Reading a minibinder's interface with a bacterial response regulator

The target is a bacterial response regulator transcription factor, possibly just one domain of it.

Target sequence: MPEYLLLATDDDRQAEEVEATLARATTVVRRVRTGAEVRRECEQSLPDLVLLDLQIGNQGGMAVCMDLRLEEGAGRLGHVPVLMLLDRRPDVFLAKRSGAEGWLIKPLDSIRLRQAARALLAGDTYHDATGAPPPDTPARPEAPATDAEVG

The starting binder is a helical protein of 90 residues: GLEELEELIERADERFERLIEEAAKKDPESRERAAMLFHVFRKKARGVIRQARAMEAAGEFDEEFYERYREFLEQALEVLEGKIREYMSR

Predicted complex (target, then binder):
């Protein structure tokens, strides 16, 4: 059965890039343009991965991710990995708080996009470090987002 | 800035308290649900404000960070309030 990826973005150019990179004989990419559509699509057929644009209009990407985690915690939805598509580095901390397993910082490219999708589909995380300075000393790992998922 | 973010959290707390009171008028399960969702909001807000304060102390909490953190809290409030209202409409 082919992999099913759900892309949530209202940016047509971004959608074309993602589809061109990830849609293959073994991978179907379905696109929605609004945050409200994401939960409905997940309820009808749970994707293997959600790629979620932060700046999606109707219900922003952080809200969508939180909603999916709340539905999962309530037992109404299965778990689906979320890859956030972020504009600026300030959003990294917030992506963790929304429950996403990974993120990419725009602009996207085919190499990082494939790497992130593969990692999340395999049950791993992907934390894009594009443009981040290396730490001067080893930093204590930030605790995983452990928001209680409320049913 | 940071002060506006703290004010947002205070206003959100007041909104949740009113929602809990409304839910209590319906039944105890609705009240408990509202209280649990308020707890979720407070946990997210505490994480955001702790980070914002640390960044402010380091001179790194600029307007762009404020705008993104404010938007996150507003989105969290909207989602959680929506869930409370959905439960109360059943």
């Amino acid at each position: 059965m082919p992999e099913y990826l759900l892309l949530a973005t209202d940016d047509d150019r971004q959608a074309e890039e993602v589809e061109a990179t990830l849609a293959r004989a073994t991978t179907v990419v379905r696109r929605v343009r609004t945050g409200a559509e994401v939960r409905r699509e997940c309820e009808q057929s749970l994707p293997d991965l959600v790629l979620l644009d932060l700046q999606i209009g109707n219900q922003g990407g952080m809200a969508v991710c939180m909603d999916l985690r709340l539905e999962e915690g309530a037992g109404r939805l299965g778990h689906v990995p979320v890859l956030m598509l972020l504009d600026r580095r300030p959003d990294v901390f917030l992506a963790k708080r929304s429950g996403a397993e990974g993120w990419l910082i725009k602009p996207l490219d085919s190499i990082r996009l494939r790497q992130a999708a593969r990692a999340l589909l395999a049950g791993d995380t992907y934390h894009d470090a594009t443009g981040a300075p290396p730490p001067d000393t080893p930093a204590r790992p930030e605790a995983p987002a452990t928001d209680a998922e409320v049913g | 800035g940071l002060e506006e973010l703290e004010e947002l959290i205070e206003r959100a707390d007041e909104r949740f308290e009113r929602l809990i009171e409304e839910a209590a008028k319906k039944d105890p399960e609705s009240r408990e649900r509202a209280a649990m969702l308020f707890h979720v909001f407070r946990k997210k807000a505490r994480g955001v404000i702790r980070q914002a304060r640390a960044m402010e102390a380091a001179g790194e909490f600029d307007e762009e960070f404020y705008e993104r953190y404010r938007e996150f809290l507003e989105q969290a409030l909207e989602v959680l309030e929506g869930k409370i209202r959905e439960y109360m409409s059943r």

The site on the target has a largely nonpolar middle, including M62, A63, M66, L70, F93 and L94. Charged residues border it: D67, E71 and R76 on one side, R88, D91 and R97 on the other. The binder faces it with its second and third helices.

All structures and binding effects here are computed, not measured. Every swap is in the binder, and each mutant is compared with the reference, the best design so far.

1. Binder R68 forms a salt bridge with target D91, and binder V79 rests on target A63. How do R68M and V79F together change affinity? They probably lower it sharply. No reliable bound arrangement emerges. Losing the charge or crowding the helix with a ring could each be responsible.

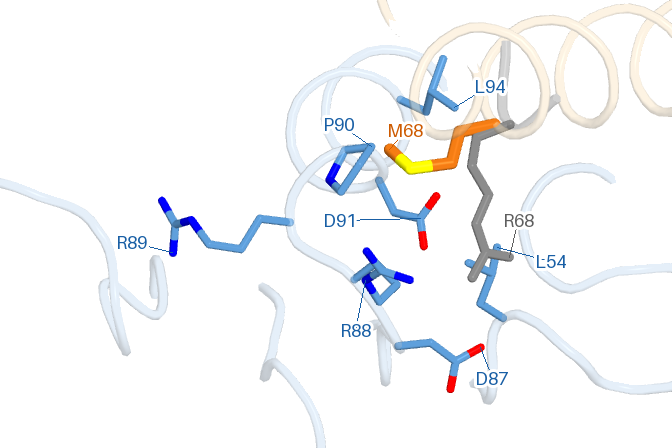
R68M overlaid on the reference pose near target R88, P90 and D91, with the old side chain gray, the new one orange and target residues blue. Only one of the repeated predictions is pictured each time, with dashes for its possible hydrogen bonds; the description keeps to bonds found in a majority of the models.

2. Binder K43 has no lasting contact, while V79 still rests on target A63. Should we expect K43G with V79L to change binding? Yes, for the better, the prediction says, and this mutant becomes the reference. The binder shifts, L79 lies against target M66 and D67, and binder V40 meets target L70, though contacts at binder Q75 and Y87 weaken. Leucine's longer reach may help, but the swaps share the credit.

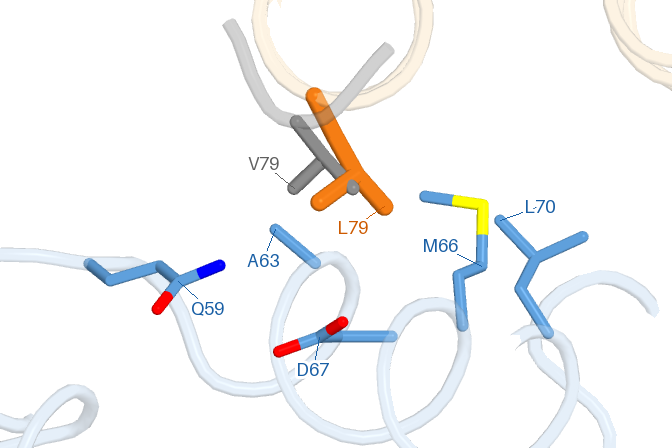
V79L beside target A63, M66 and D67.

3. Binder D62, in a loop, pairs with target R89. Does D62E hurt or help? Neither, by prediction, so the reference stays. The longer glutamate holds no steady contact, which suggests that this salt bridge contributes little.

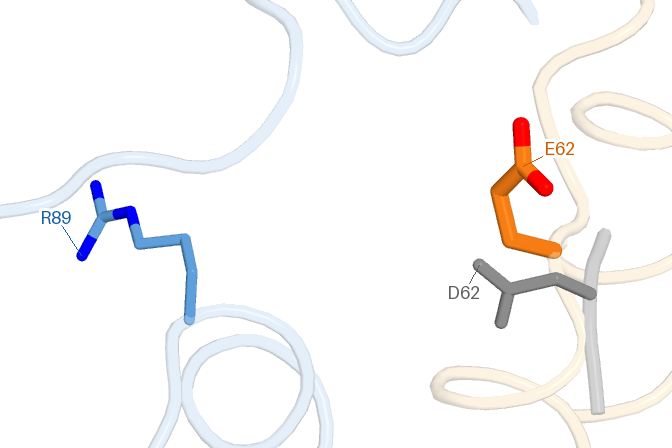
D62E beside target R89.

4. Binder R33, on the second helix, lies near the similarly charged target R76. Does R33Y leave affinity intact? No, predicted affinity drops steeply, and the model cannot place the binder with confidence. Removing a repulsion ought to help, so the contacts do not explain this result.

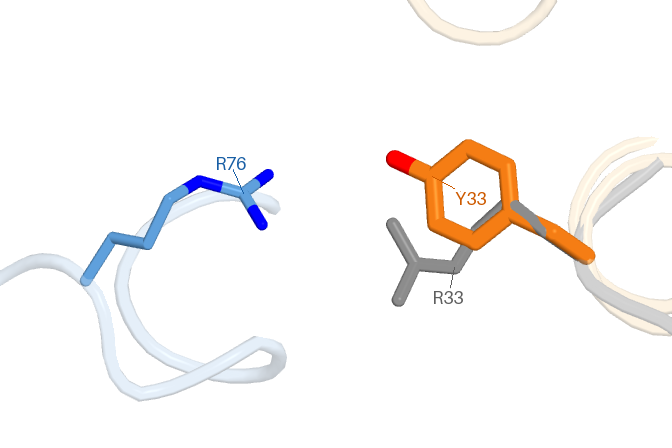
R33Y overlaid on the reference pose near target R76.

5. Binder E67 makes no steady contact, and L79 lies against target M66 and D67. May I ask whether E67H with L79W is bad news? Yes, very bad news for predicted binding. No convincing complex forms. Both mutants with a ring at binder position 79 fare this way, hinting at limited room, though each carries another swap.

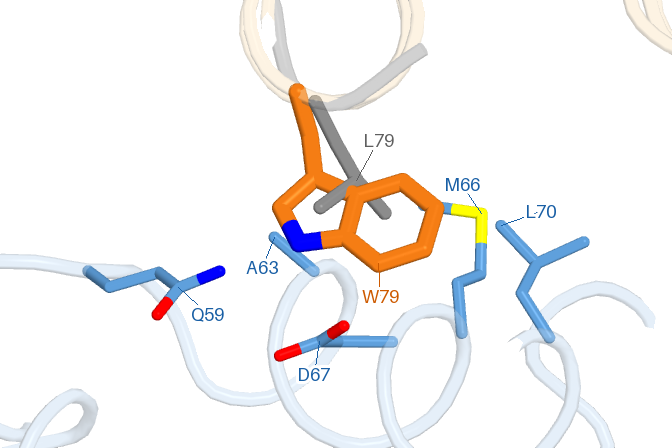
L79W overlaid on the reference pose near target A63, M66 and D67.

6. Binder E60 grazes target P135, and binder F65 leans on target R89 and P90. What do E60R and F65T do to affinity? They probably lower it. R60 finds no partner, while T65 hydrogen-bonds to target R88. The binder moves, and its E64 and R68 both lose their packing on target P90. That loosening may contribute, but neither swap is tested alone.

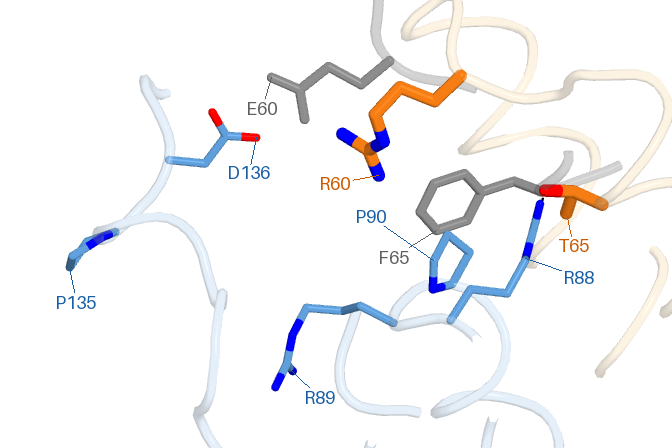
F65T and E60R with target R88, R89, P90 and P135.

7. Binder Y69 covers target P90, F93 and L94, while binder Q75 brushes target G60, M62 and A63. Should we expect Y69M with Q75G to alter binding? Yes, much for the worse in the model. M69 keeps F93 and L94, but in the shifted pose it loses P90, as do binder E64 and F65. New contacts elsewhere do not compensate. The ring may be needed for coverage, or glycine may weaken the helix.

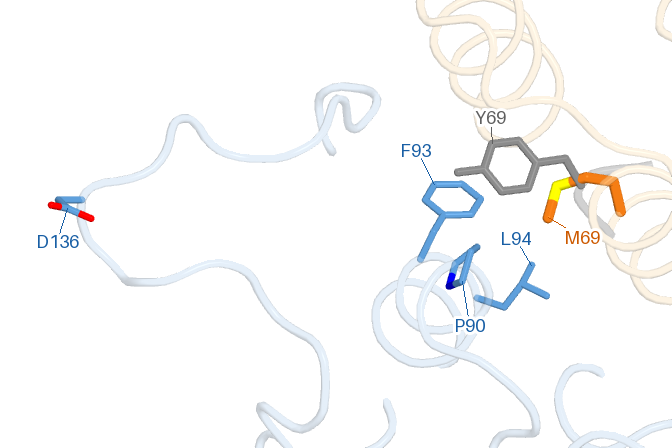
Y69M among target P90, F93 and L94.

8. Binder E64 forms salt bridges with target R88 and R89 and touches P90, which Y69 covers along with target F93 and L94. Do E64D and Y69H help or hurt? They are predicted to hurt badly, leaving no trustworthy pose. Aspartate may fall short of the arginines, and histidine may be too small and polar for the nonpolar patch.

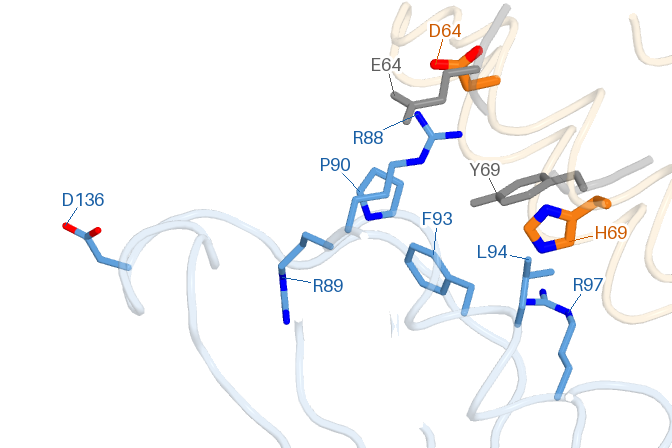
Y69H and E64D with target R88, R89, P90, F93 and L94.

9. Binder R68 lies along target R88 and P90 and pairs with target D91. Does affinity survive R68N intact? No, computed affinity falls a long way. N68 hydrogen-bonds to R88 and D91, but the pose shifts and binder E64 leaves P90. As a lone swap, this suggests that hydrogen bonds cannot replace arginine's charge and long packing surface.

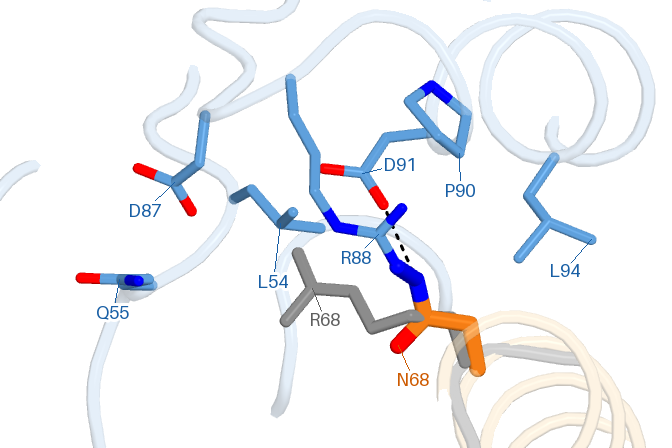
R68N among target R88, P90 and D91.

10. Binder L2 has no steady contact, while binder K44 touches target M66 and R97 and hydrogen-bonds to the R97 backbone. Would L2V with K44Q be bad news? No, the prediction is good news, and both swaps enter the reference. V2 still touches nothing. Q44 keeps lysine's contacts and gains further hydrogen bonding to R97. Removing a positive charge beside arginine is the likelier explanation, although L2V cannot be excluded.

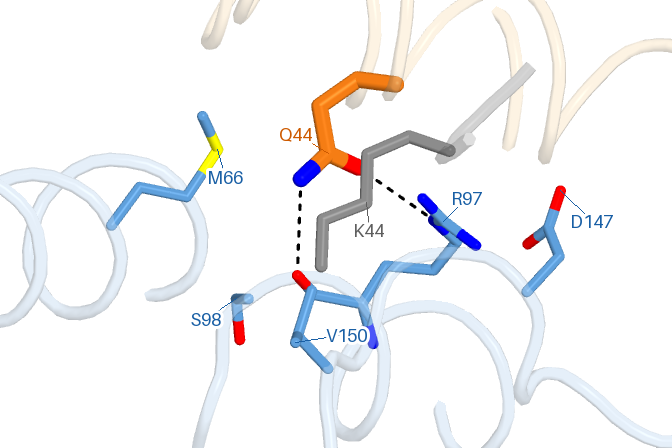
K44Q beside target M66 and R97.

11. Binder V40, on the second helix, touches target L70. How does V40Y affect affinity? It probably raises it, and this mutant becomes the reference. Y40 spans target M66 and L70, and binder L37 now reaches L70 too. The larger side chain appears to bury more of this nonpolar surface.

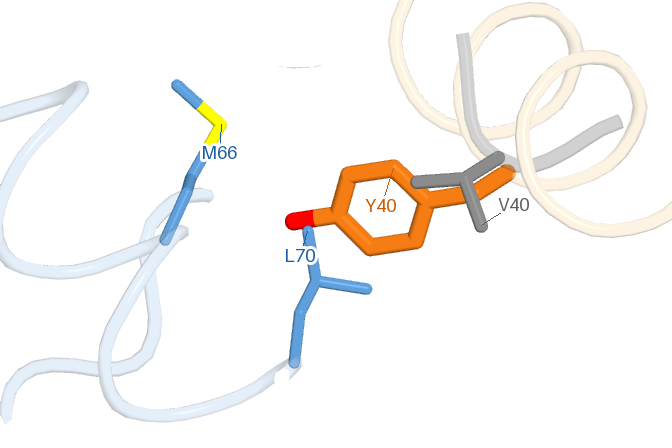
V40Y beside target M66 and L70.

12. In the current reference, binder Y87 hydrogen-bonds to target R76. Should we expect Y87D to change binding? No, predicted binding is about the same, and the swap is not kept. The aspartate finds no lasting partner, even with arginine nearby, so this outlying hydrogen bond seems dispensable.

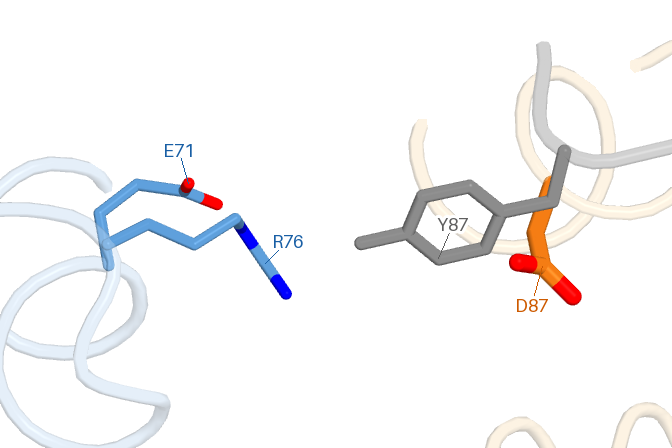
Y87D near target E71 and R76.

13. Binder Y40 spans target M66 and L70, and binder A76 sits against M66. Is Y40H with A76F a help or a hindrance? A hindrance, the model says. F76 still touches M66, but H40 reaches only L70, and binder L37 loses its contact. Reduced nonpolar coverage or crowding by the phenylalanine could explain it.

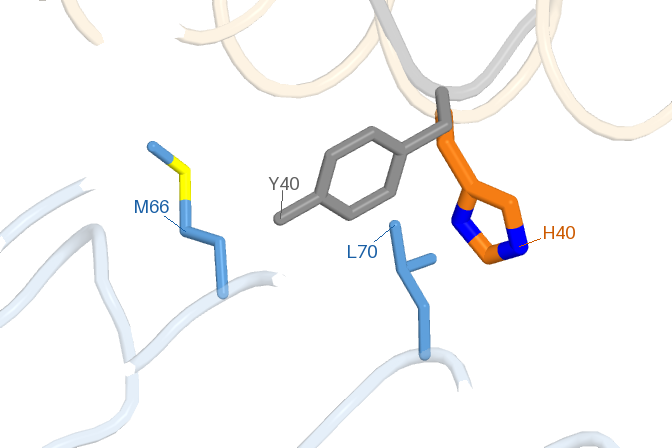
Y40H beside target M66 and L70.

14. Binder E64 pairs with target R88 and touches P90, while binder K83 pairs with target D67 and E71 and touches L70. Do E64Y and K83D leave affinity intact? No, predicted affinity plunges, and no dependable pose is found. The mutant gives up salt bridges at both ends of the site and puts an acid where acids would face it. Either change might be enough.

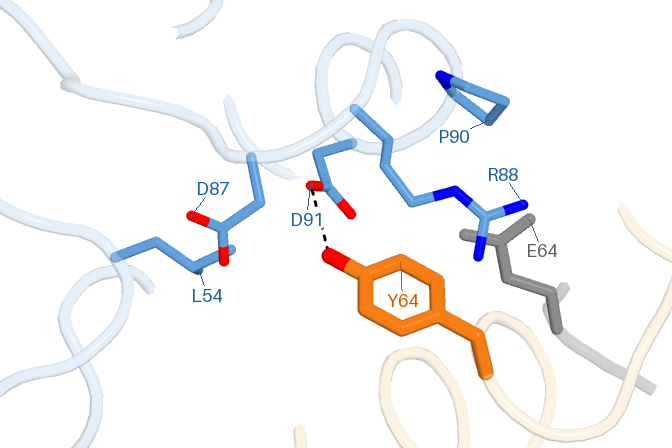
E64Y near target R88, P90 and D91.

15. Binder Y40 covers target M66 and L70, and binder F72 nestles among target M62, M66, L94 and R97. May I ask if Y40F with F72W is bad news? Yes, predicted binding weakens. Both new rings keep those partners, and W72 even hydrogen-bonds to target S98, but binder Q44 loses its bond to the R97 backbone. Tryptophan may nudge that bond apart, though the missing tyrosine hydroxyl could also matter.

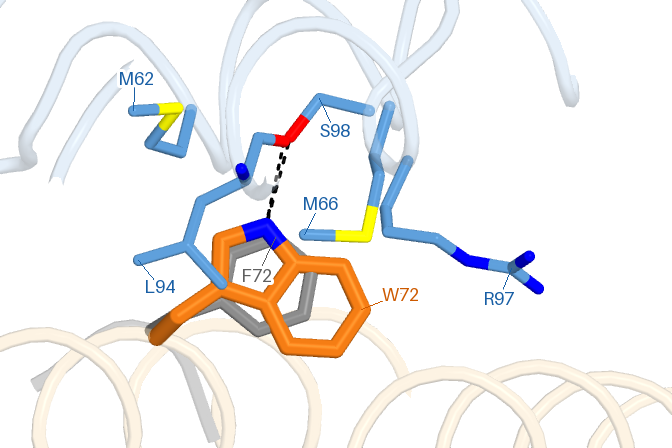
F72W among target M62, M66, L94, R97 and S98.

16. Binder Q44 packs against and hydrogen-bonds to target R97, backbone included, and binder A76 touches target M66. How do Q44E and A76S change affinity? They probably lower it greatly. E44 forms a salt bridge with R97, binder E86 gains one with target R39, and S76 stays on M66. Yet glutamate cannot donate a hydrogen bond to the backbone, and serine sets a polar group against methionine. Either may outweigh the new charge pairs.

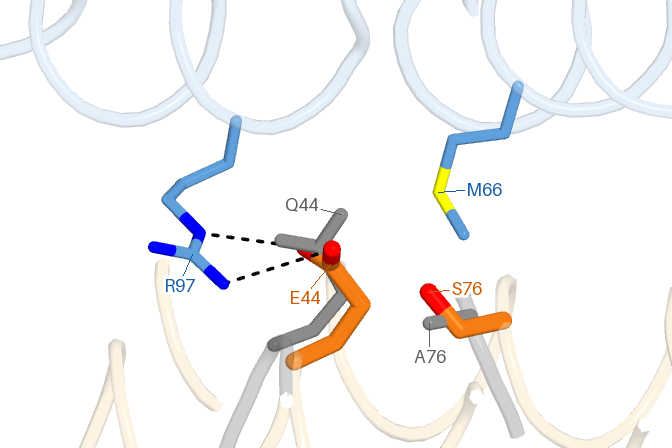
Q44E and A76S beside target M66 and R97.

17. Binder K83 lies along target L70 and pairs with target D67 and E71, with the positive target R39 and R76 nearby. Should we expect K83L to change binding? Yes, greatly for the worse, by prediction. The pose shifts and L83 holds no contact. Lysine's salt bridges apparently anchor this end of the helix, despite the neighboring like charges.

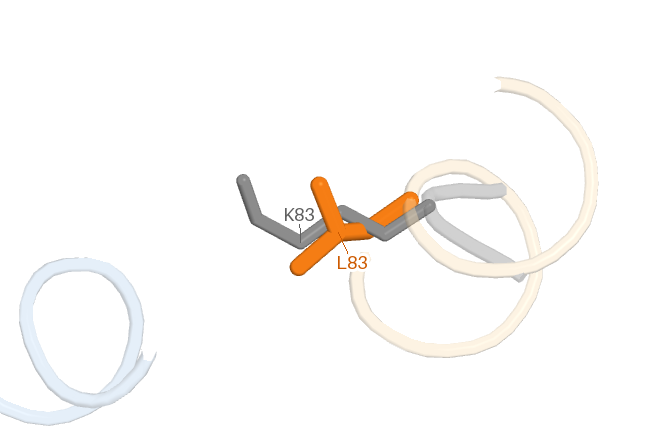
K83L with the old binder overlaid on the new pose, and no target residue close enough to draw.

18. Binder F65 rests on target P90, and binder Q75 skims target Q59, G60, M62 and A63. Do F65T and Q75N hurt or help? Neither, in the model, so the reference stands. The binder shifts and its E64 leaves P90, while T65 hydrogen-bonds to target R88 and N75 to the Q59 backbone. These bonds may offset the lost packing. F65T is evidently tolerable here, which cautions against blaming it alone in mutant 6.

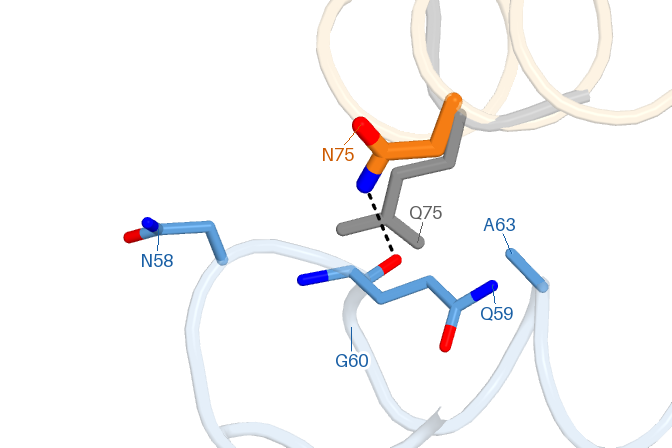
Q75N near target Q59, G60 and A63, with the old binder overlaid on the new pose.

The best design is mutant 11, which carries L2V, V40Y, K43G, K44Q and V79L. Its interface is modelled with confidence, and it is predicted to bind far better than the start.

Final sequence: GVEELEELIERADERFERLIEEAAKKDPESRERAAMLFHYFRGQARGVIRQARAMEAAGEFDEEFYERYREFLEQALELLEGKIREYMSR

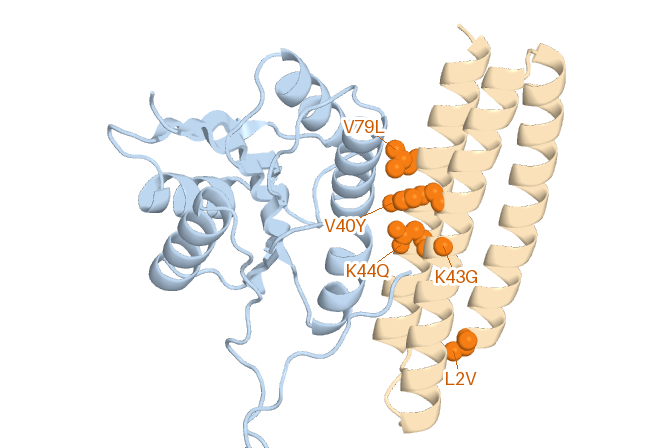
The whole final complex, with the target pale blue, the binder pale orange and the changed side chains as orange spheres.

What does this target want from a binder? The predictions favor a nonpolar center held between charged anchors. The clearest evidence, from single swaps, supports tyrosine at binder position 40 over target M66 and L70, arginine at 68 reaching target D91, and lysine at 83 facing target D67 and E71. Binder R33 is also worth keeping, for reasons the contacts leave unclear.

Paired swaps, less decisively, favor binder L79, A76 and F72 around target M66, binder Y69 on target F93 and L94, and binder E64 against target R88. Target R97 seems best served by neutral glutamine at binder position 44, alongside G43, whose backbone hydrogen-bonds to it in the final model. Binder positions 62 and 87 look more forgiving.

The predictions argue against shortening or neutralizing the anchors and, more tentatively, against adding bulk at binder positions 72, 76 and 79 or polarity against target M66. A new hydrogen bond or salt bridge is no guarantee of better predicted binding when existing contacts are given up for it.